Side-chain replacements in a minibinder against a Chryseobacterium FG-GAP repeat protein

The target is an FG-GAP repeat protein from Chryseobacterium: MKNTLLIFLVFSSLNIYAQQKNNTEHFTVRVREEMGDLNRDGLQDKVILTMDTVDVQQPLKLQIFLLQSNRKLRLEFSSKEVFNPQYPNGKYGGDQVPSALIENGNLILYCEIKDVKEYYTFRYQNGKFELIQISKIVWDGKDTTTETKFDLVKGEKTEVSQLLGSEKKKKKKPTKIALKALPTLLNFRYPENQLE

The starting minibinder is: GRTLIGKEFIPTAKLRVKVYLYRDKEKDIYIFEAKPRDPGTDPNLIVDYLLERAETVANAQGYKDFDVEEEYDPDTGTVSLYVKLKGKK

The predicted pose of the binder on its target:
Amino acid sequence: MKNTLLIFLVFSSLNIYAQQKNNTEHFTVRVREEMGDLNRDGLQDKVILTMDTVDVQQPLKLQIFLLQSNRKLRLEFSSKEVFNPQYPNGKYGGDQVPSALIENGNLILYCEIKDVKEYYTFRYQNGKFELIQISKIVWDGKDTTTETKFDLVKGEKTEVSQLLGSEKKKKKKPTKIALKALPTLLNFRYPENQLE
Amino acid sequence: GRTLIGKEFIPTAKLRVKVYLYRDKEKDIYIFEAKPRDPGTDPNLIVDYLLERAETVANAQGYKDFDVEEEYDPDTGTVSLYVKLKGKK
Repeated sequence: MKNTLLIFLVFSSLNIYAQQKNNTEHFTVRVREEMGDLNRDGLQDKVILTMDTVDVQQPLKLQIFLLQSNRKLRLEFSSKEVFNPQYPNGKYGGDQVPSALIENGNLILYCEIKDVKEYYTFRYQNGKFELIQISKIVWDGKDTTTETKFDLVKGEKTEVSQLLGSEKKKKKKPTKIALKALPTLLNFRYPENQLE
Repeated sequence: GRTLIGKEFIPTAKLRVKVYLYRDKEKDIYIFEAKPRDPGTDPNLIVDYLLERAETVANAQGYKDFDVEEEYDPDTGTVSLYVKLKGKK
């Protein structure tokens, strides 16, 4: 009698674990999709950004697939940690939903908080997405935009201001960036400590 | 000819568009050329955004108003506004 009851309880526990696993993540809403050649092999690769709308914080997952010569997509990158959830701690974070672009063979992640627009350009090389450029664009709310560009390969920071509708640009003297190594997408989180 | 003087990306879920702003001094106009990133982007949403940007440029240049002609290429989804500023302050 006692041994039969123990066996029944064990089976019930297994069913509970299976249900919990199936309900942990629901990244089923595709909010962004971009196609282009990221590894310079002439094949169209795919970047998707999905949202888990069942989670009250609505977290985002970035996935990158490389098309192989055998016509199979290979998952090259997957992370929920690149962007903050849209509702951190149950509260709207004020962020625009990030976007992904593929331009000139590079991945560009677009991120915006309030009036600060940021572009993060990643080059795929040797199995890694290396951060090679950051562009920050700020509008003064009236007539002037200022772009601060960080060229991480050259180690240079430049700043250009422009009156909207004017051909003339005011450029500051370039300055140096102190970097030991290029950051990678694996170690990237937006927002984080920013270059200044 | 026309000179590129600005570009931006519009990042919303319903409107992912690259916008190029040109100045054509010979015709005395601005050209806003908007290229969608997603198939089937509603051209009316693009026009509404570009009109708002045209107003911002007009104000920055010290003008009260502008005239506009719209152009749409259904093959690419590209929307262009040809804008002439009016009523300098």

All structures and outcomes here are computed predictions, not measurements.

Is the P11L+R16K variant predicted to hold the target more tightly than the starting binder, which serves as the template until a variant beats it? Seemingly not; its grip loosens greatly. The binder's P11, in strand 1, rests against target Y110 and makes a backbone hydrogen bond to target R32. Its R16, in strand 2, forms a salt bridge with target E34 and hydrogen bonds to the target backbone at E33 and A100. The variant cannot be placed reliably, and either replacement could be responsible.

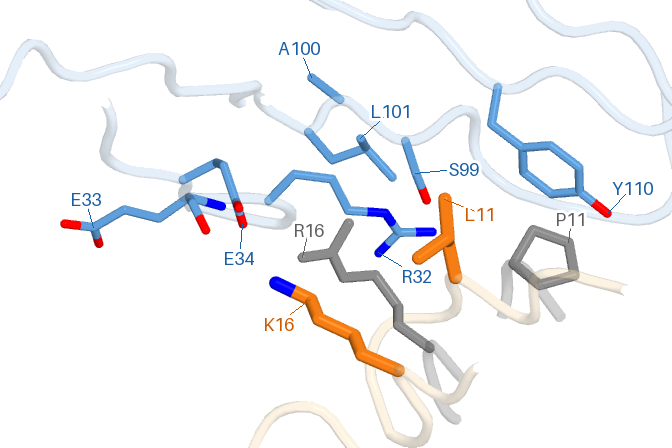
P11L+R16K, with old side chains gray, new ones orange, and target residues including R32, E34 and Y110 blue. In every panel, a dashed line is a polar contact in that particular model; the description keeps to bonds found in a majority of the models.

Does P11V+Q61L gain or lose predicted affinity compared with the template? It loses a great deal, and no dependable binding mode remains. The binder's Q61, in helix 1, lies against target G165 and hydrogen bonds to the backbone of target L164. A leucine side chain cannot make that bond, though giving up proline's rigid ring may also matter.

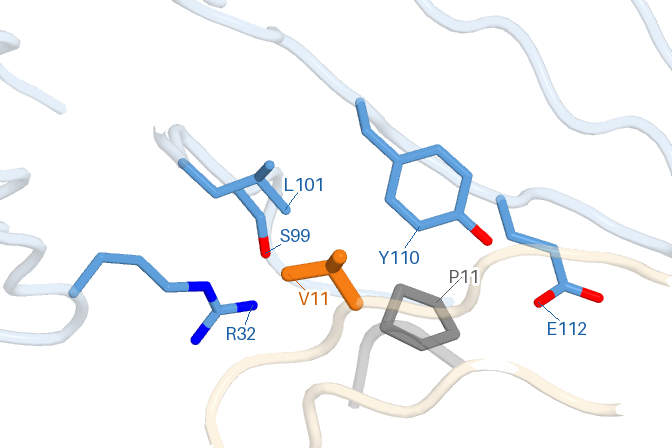
P11V among target residues R32, S99, L101 and Y110.

Is I5M expected to be worse at binding than the template? Yes, far worse. The binder's I5, in strand 1, makes a backbone hydrogen bond to target Q162 and nestles against the target loop at G165 and E167. Methionine is also hydrophobic, but longer and more flexible. Its placement is uncertain, so a poorer fit is only an inference.

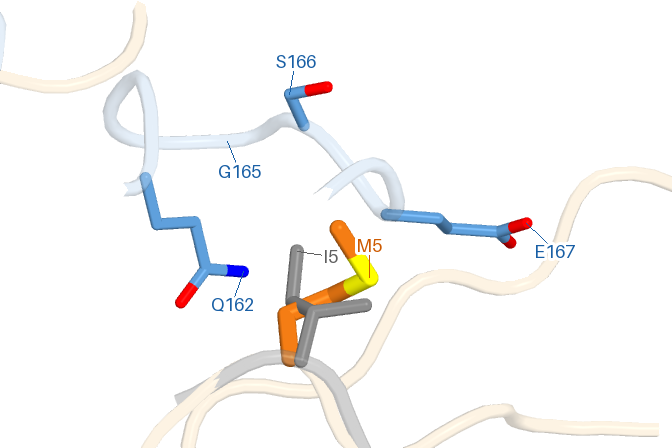
I5M laid onto the template's pose, beside target Q162, G165 and E167.

Does K18R hold the target more tightly in the prediction? Seemingly not; its grip stays similar. At this position in the binder's strand 2, lysine and arginine both form a salt bridge with target E103, suggesting that either positive side chain will serve. The template keeps lysine.

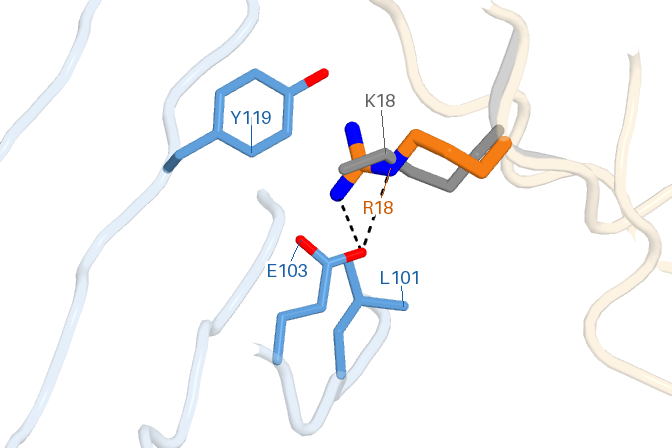
K18R with target L101, E103 and Y119.

Does modelled affinity rise or fall with I5V+E8G? It falls steeply, leaving no trustworthy pose. Valine shortens the binder side chain that meets target G165 and E167. The binder's E8 only grazes target K117, but glycine there could make strand 1 floppier. This round cannot separate the two effects.

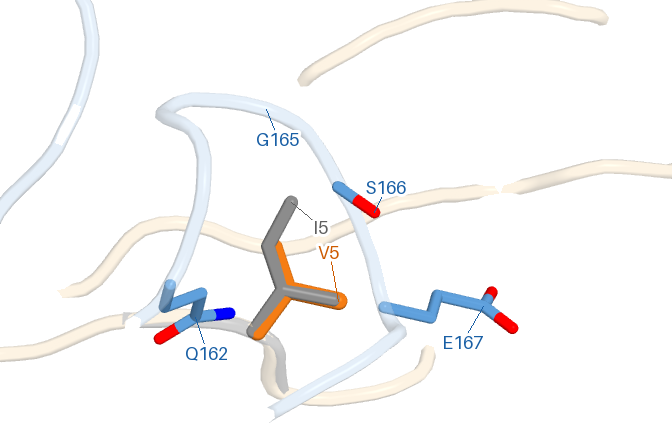
I5V overlaid on the template's pose, near target Q162, G165 and E167.

Is E8Q+V57I a worse predicted binder than the template? Yes, much worse. Glutamine removes a negative charge near target K117, while isoleucine enlarges a helix 1 residue that just brushes target L164 and G165. The variant has no reliable pose, and such faint contacts do not explain so large a loss.

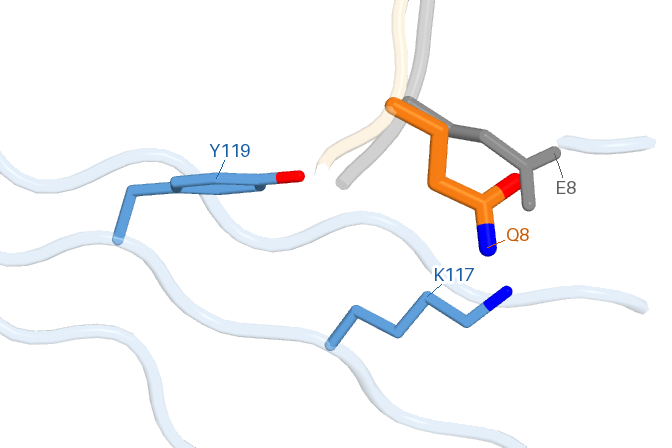
E8Q beside target K117 and Y119.

Is F9R+K18E expected to grip the target more firmly? Seemingly not; its hold weakens drastically and its position becomes uncertain. The binder's F9, in strand 1, sits against target S99, L101, Y110 and Y119, a largely hydrophobic and aromatic patch. Arginine brings a charge to that patch, while K18E turns attraction to target E103 into likely repulsion. Both could contribute.

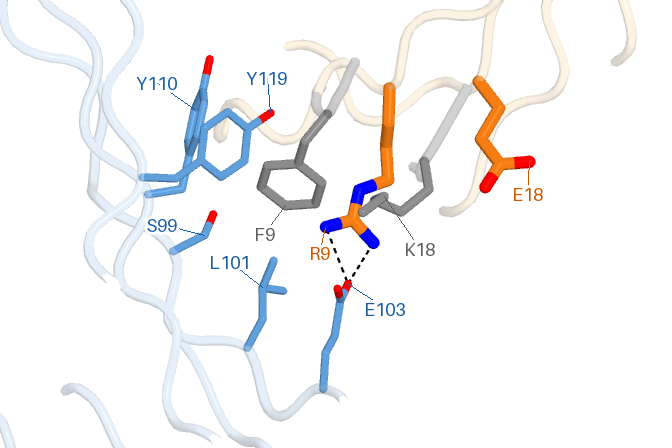
F9R+K18E with target L101, E103, Y110 and Y119.

Does P11W+Y30N gain or lose computed affinity? It loses heavily, with no credible docking arrangement. Tryptophan is far bulkier than the proline that fits against target Y110. The binder's Y30, in strand 3, leans on target G165 and hydrogen bonds to its backbone, which the shorter asparagine may not reach. Neither replacement can be singled out.

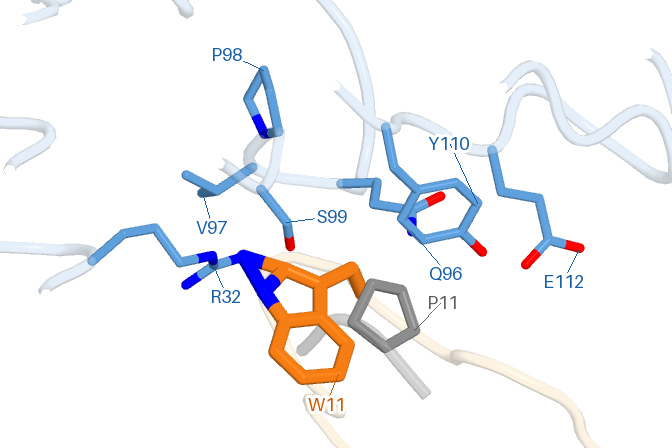
P11W amid target R32, S99, Y110 and E112.

Is F9R alone predicted to bind worse than the template? Yes, far worse, and it cannot be positioned with confidence. This replacement therefore does damage without K18E. The likely reason is that a flexible, charged side chain substitutes poorly for a phenyl ring against target L101, Y110 and Y119.

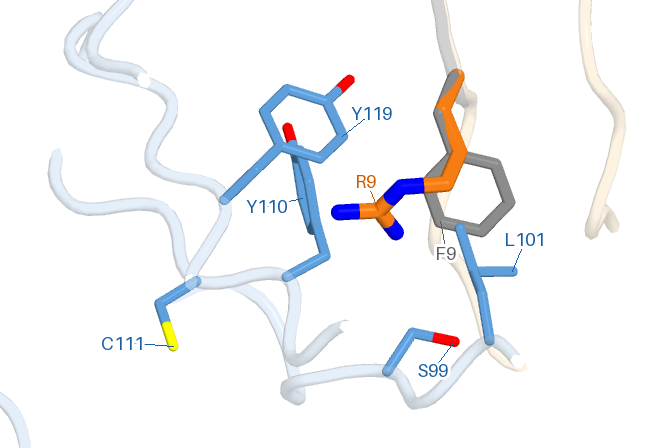
F9R laid onto the template's pose, with target L101, Y110 and Y119.

Does F9N+A60I cling more tightly in the prediction? Seemingly not; its grip slackens severely, with no convincing pose. Small, polar asparagine cannot cover the target patch as phenylalanine does. The binder's A60, in helix 1, sits against target D143, where isoleucine may be too large. Either could account for the loss.

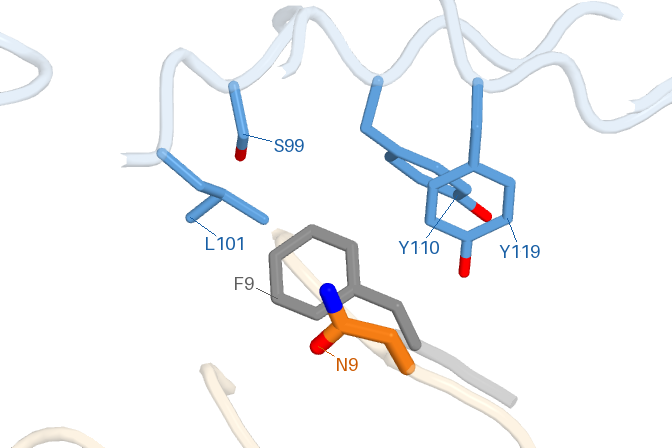
F9N facing target S99, L101, Y110 and Y119.

Does T56D gain or lose predicted affinity? It loses a large amount. The binder's T56, in helix 1, lies at the edge of contact with target W139, K142 and L164. The variant's placement is unresolved, but a short, strongly hydrated carboxylate may be unwelcome beside the tryptophan and leucine, despite the nearby lysine.

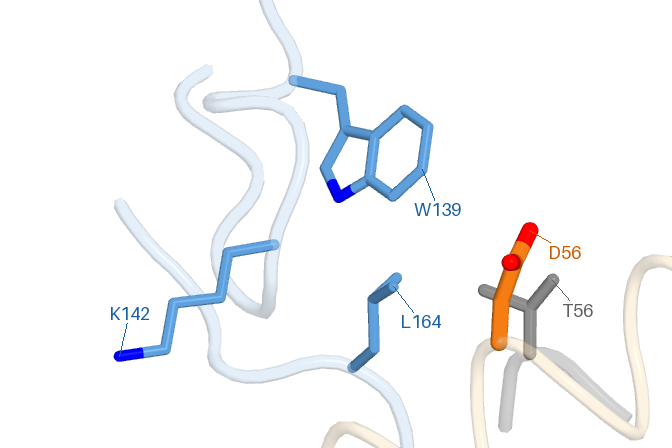
T56D near target W139, K142 and L164.

Is T56R expected to be worse at binding than the template? No, it is better, and it becomes the new template. Where threonine hardly reaches target W139, arginine lies against it. A long side chain with a flat, positive tip suits an aromatic ring, possibly through a cation–π interaction that aspartate cannot offer. Elsewhere, the binder's P11 switches its backbone hydrogen bond from target R32 to S99 and gains contact with target L101 and Y119, while the binder's R37 leaves target L101.

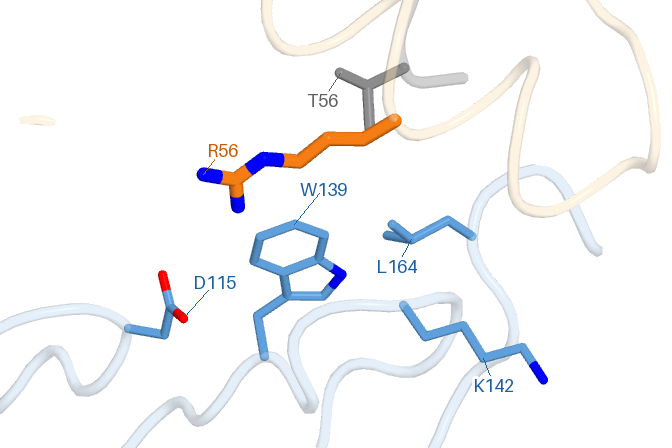
T56R near target D115, W139, K142 and L164.

Is Q61D+E71D predicted to hold on more tightly than this new template? Seemingly not; its grip is far looser and its pose unreliable. Unlike the binder's Q61, aspartate has no side-chain amide to donate a hydrogen bond to the backbone of target L164. The binder's E71, in strand 4, makes no lasting target contact, so Q61D is the likelier cause, although it is not tested alone.

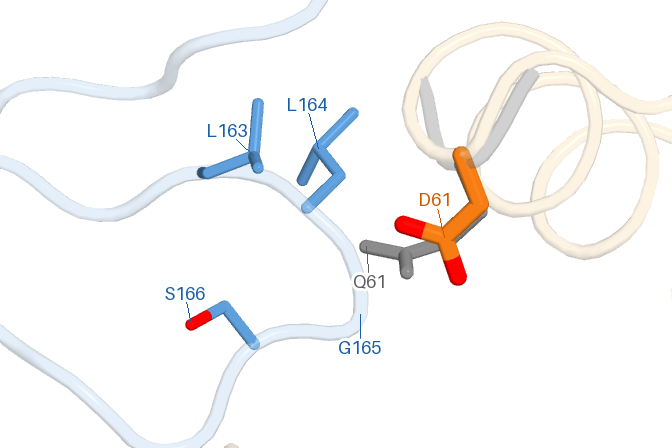
Q61D overlaid on the template's pose, along target L163, L164, G165 and S166.

Does T3K+R53Q gain or lose modelled affinity? It gains, and both replacements pass into the template. The binder's T3, in strand 1, scarcely meets target E167, whereas lysine has the length and charge to form a salt bridge with it. In helix 1, R53Q removes a positive charge close to target K117 and leaves no steady contact. Added attraction, relieved repulsion or both may explain the gain.

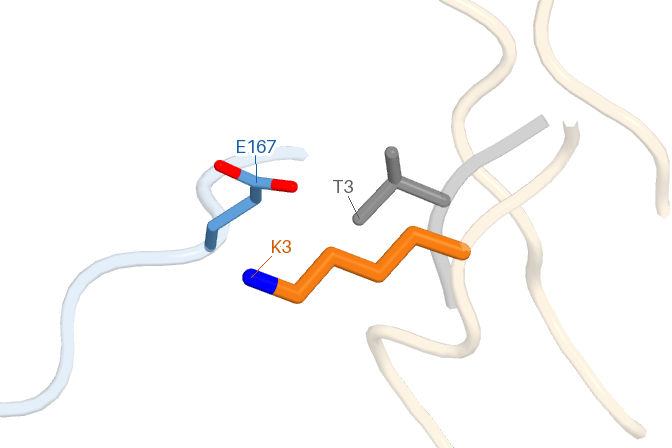
T3K beside target E167.

Is R16N+Q53R a worse predicted binder than the template? No, it is better, and it takes over as the template. Asparagine gives up the salt bridge with target E34 and only skims that residue and target R32, while the restored arginine again sits near the like charge of target K117. Those local changes do not explain a gain. However, the binder's F9 picks up packing against target E103 and Y119, and its I10 against target K117, so strand 1 may be seated better.

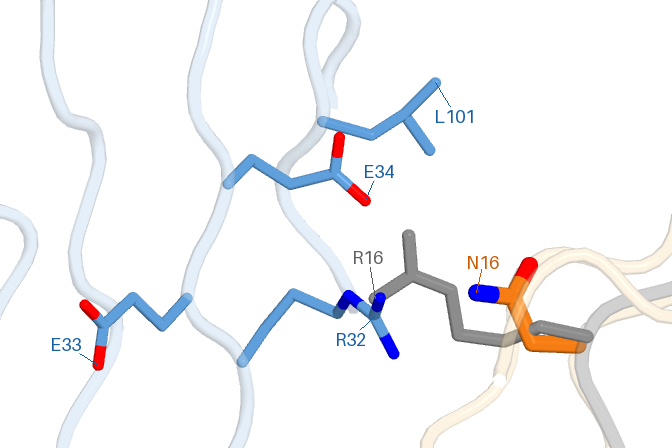
R16N with target R32, E33, E34 and L101.

Does F9R+R53W hold the target more tightly in the prediction? Seemingly not; its grip loosens, and the template stands. The binder's R9 keeps the backbone hydrogen bond to target Y119 and forms a salt bridge with target E103, but lacks phenylalanine's packing. Its W53 merely brushes target L164. The binder's R37 loses its own bridge to E103, its I10 leaves target K117, and its T12 shifts from target Y110 to Q96. The loss agrees with F9R alone, though R53W may contribute.

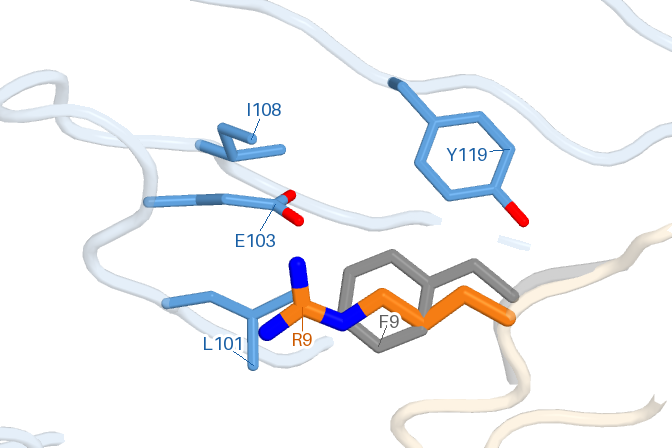
F9R among target L101, E103, I108 and Y119.

The best design overall carries T3K+R16N+T56R and is predicted to bind far better than the start: GRKLIGKEFIPTAKLNVKVYLYRDKEKDIYIFEAKPRDPGTDPNLIVDYLLERAERVANAQGYKDFDVEEEYDPDTGTVSLYVKLKGKK

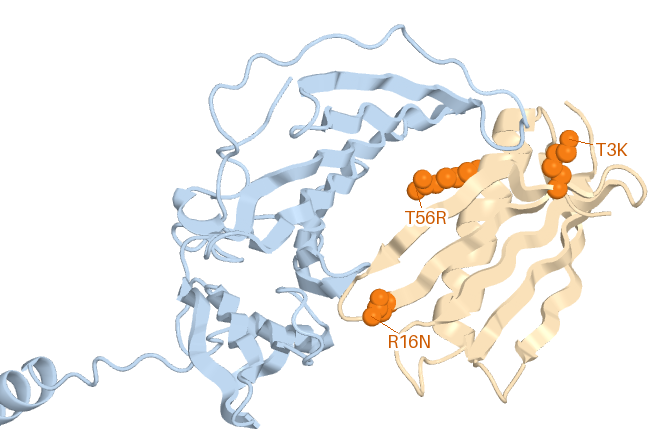
The whole final complex, with the target pale blue, the binder pale orange and side chains that differ from the start as orange spheres.

The predictions favor a binder whose first strand spans two parts of the target. At one end, binder F9 and P11 cover the target patch of L101, Y110 and Y119. Phenylalanine is preferred to arginine at position 9, and proline is the safest choice at 11, although it is only ever replaced alongside another residue. At the other end, binder position 5 favors isoleucine against the target loop at G165 and E167, while binder Y30 and Q61 supply hydrogen bonds to that loop's backbone.

Around this core, the predictions favor long, positive binder side chains: arginine at 56 against target W139 and L164, lysine or arginine at 18 for target E103, and probably lysine at 3 for target E167. The binder's K25 and R37 also form salt bridges but are never varied, whereas the bridge from position 16 appears dispensable. The clearest things to avoid are methionine at 5, arginine at 9 and aspartate at 56. Paired replacements also caution against reversing the charge at 18, adding bulk at 60, or removing the hydrogen-bonding groups of Y30 and Q61.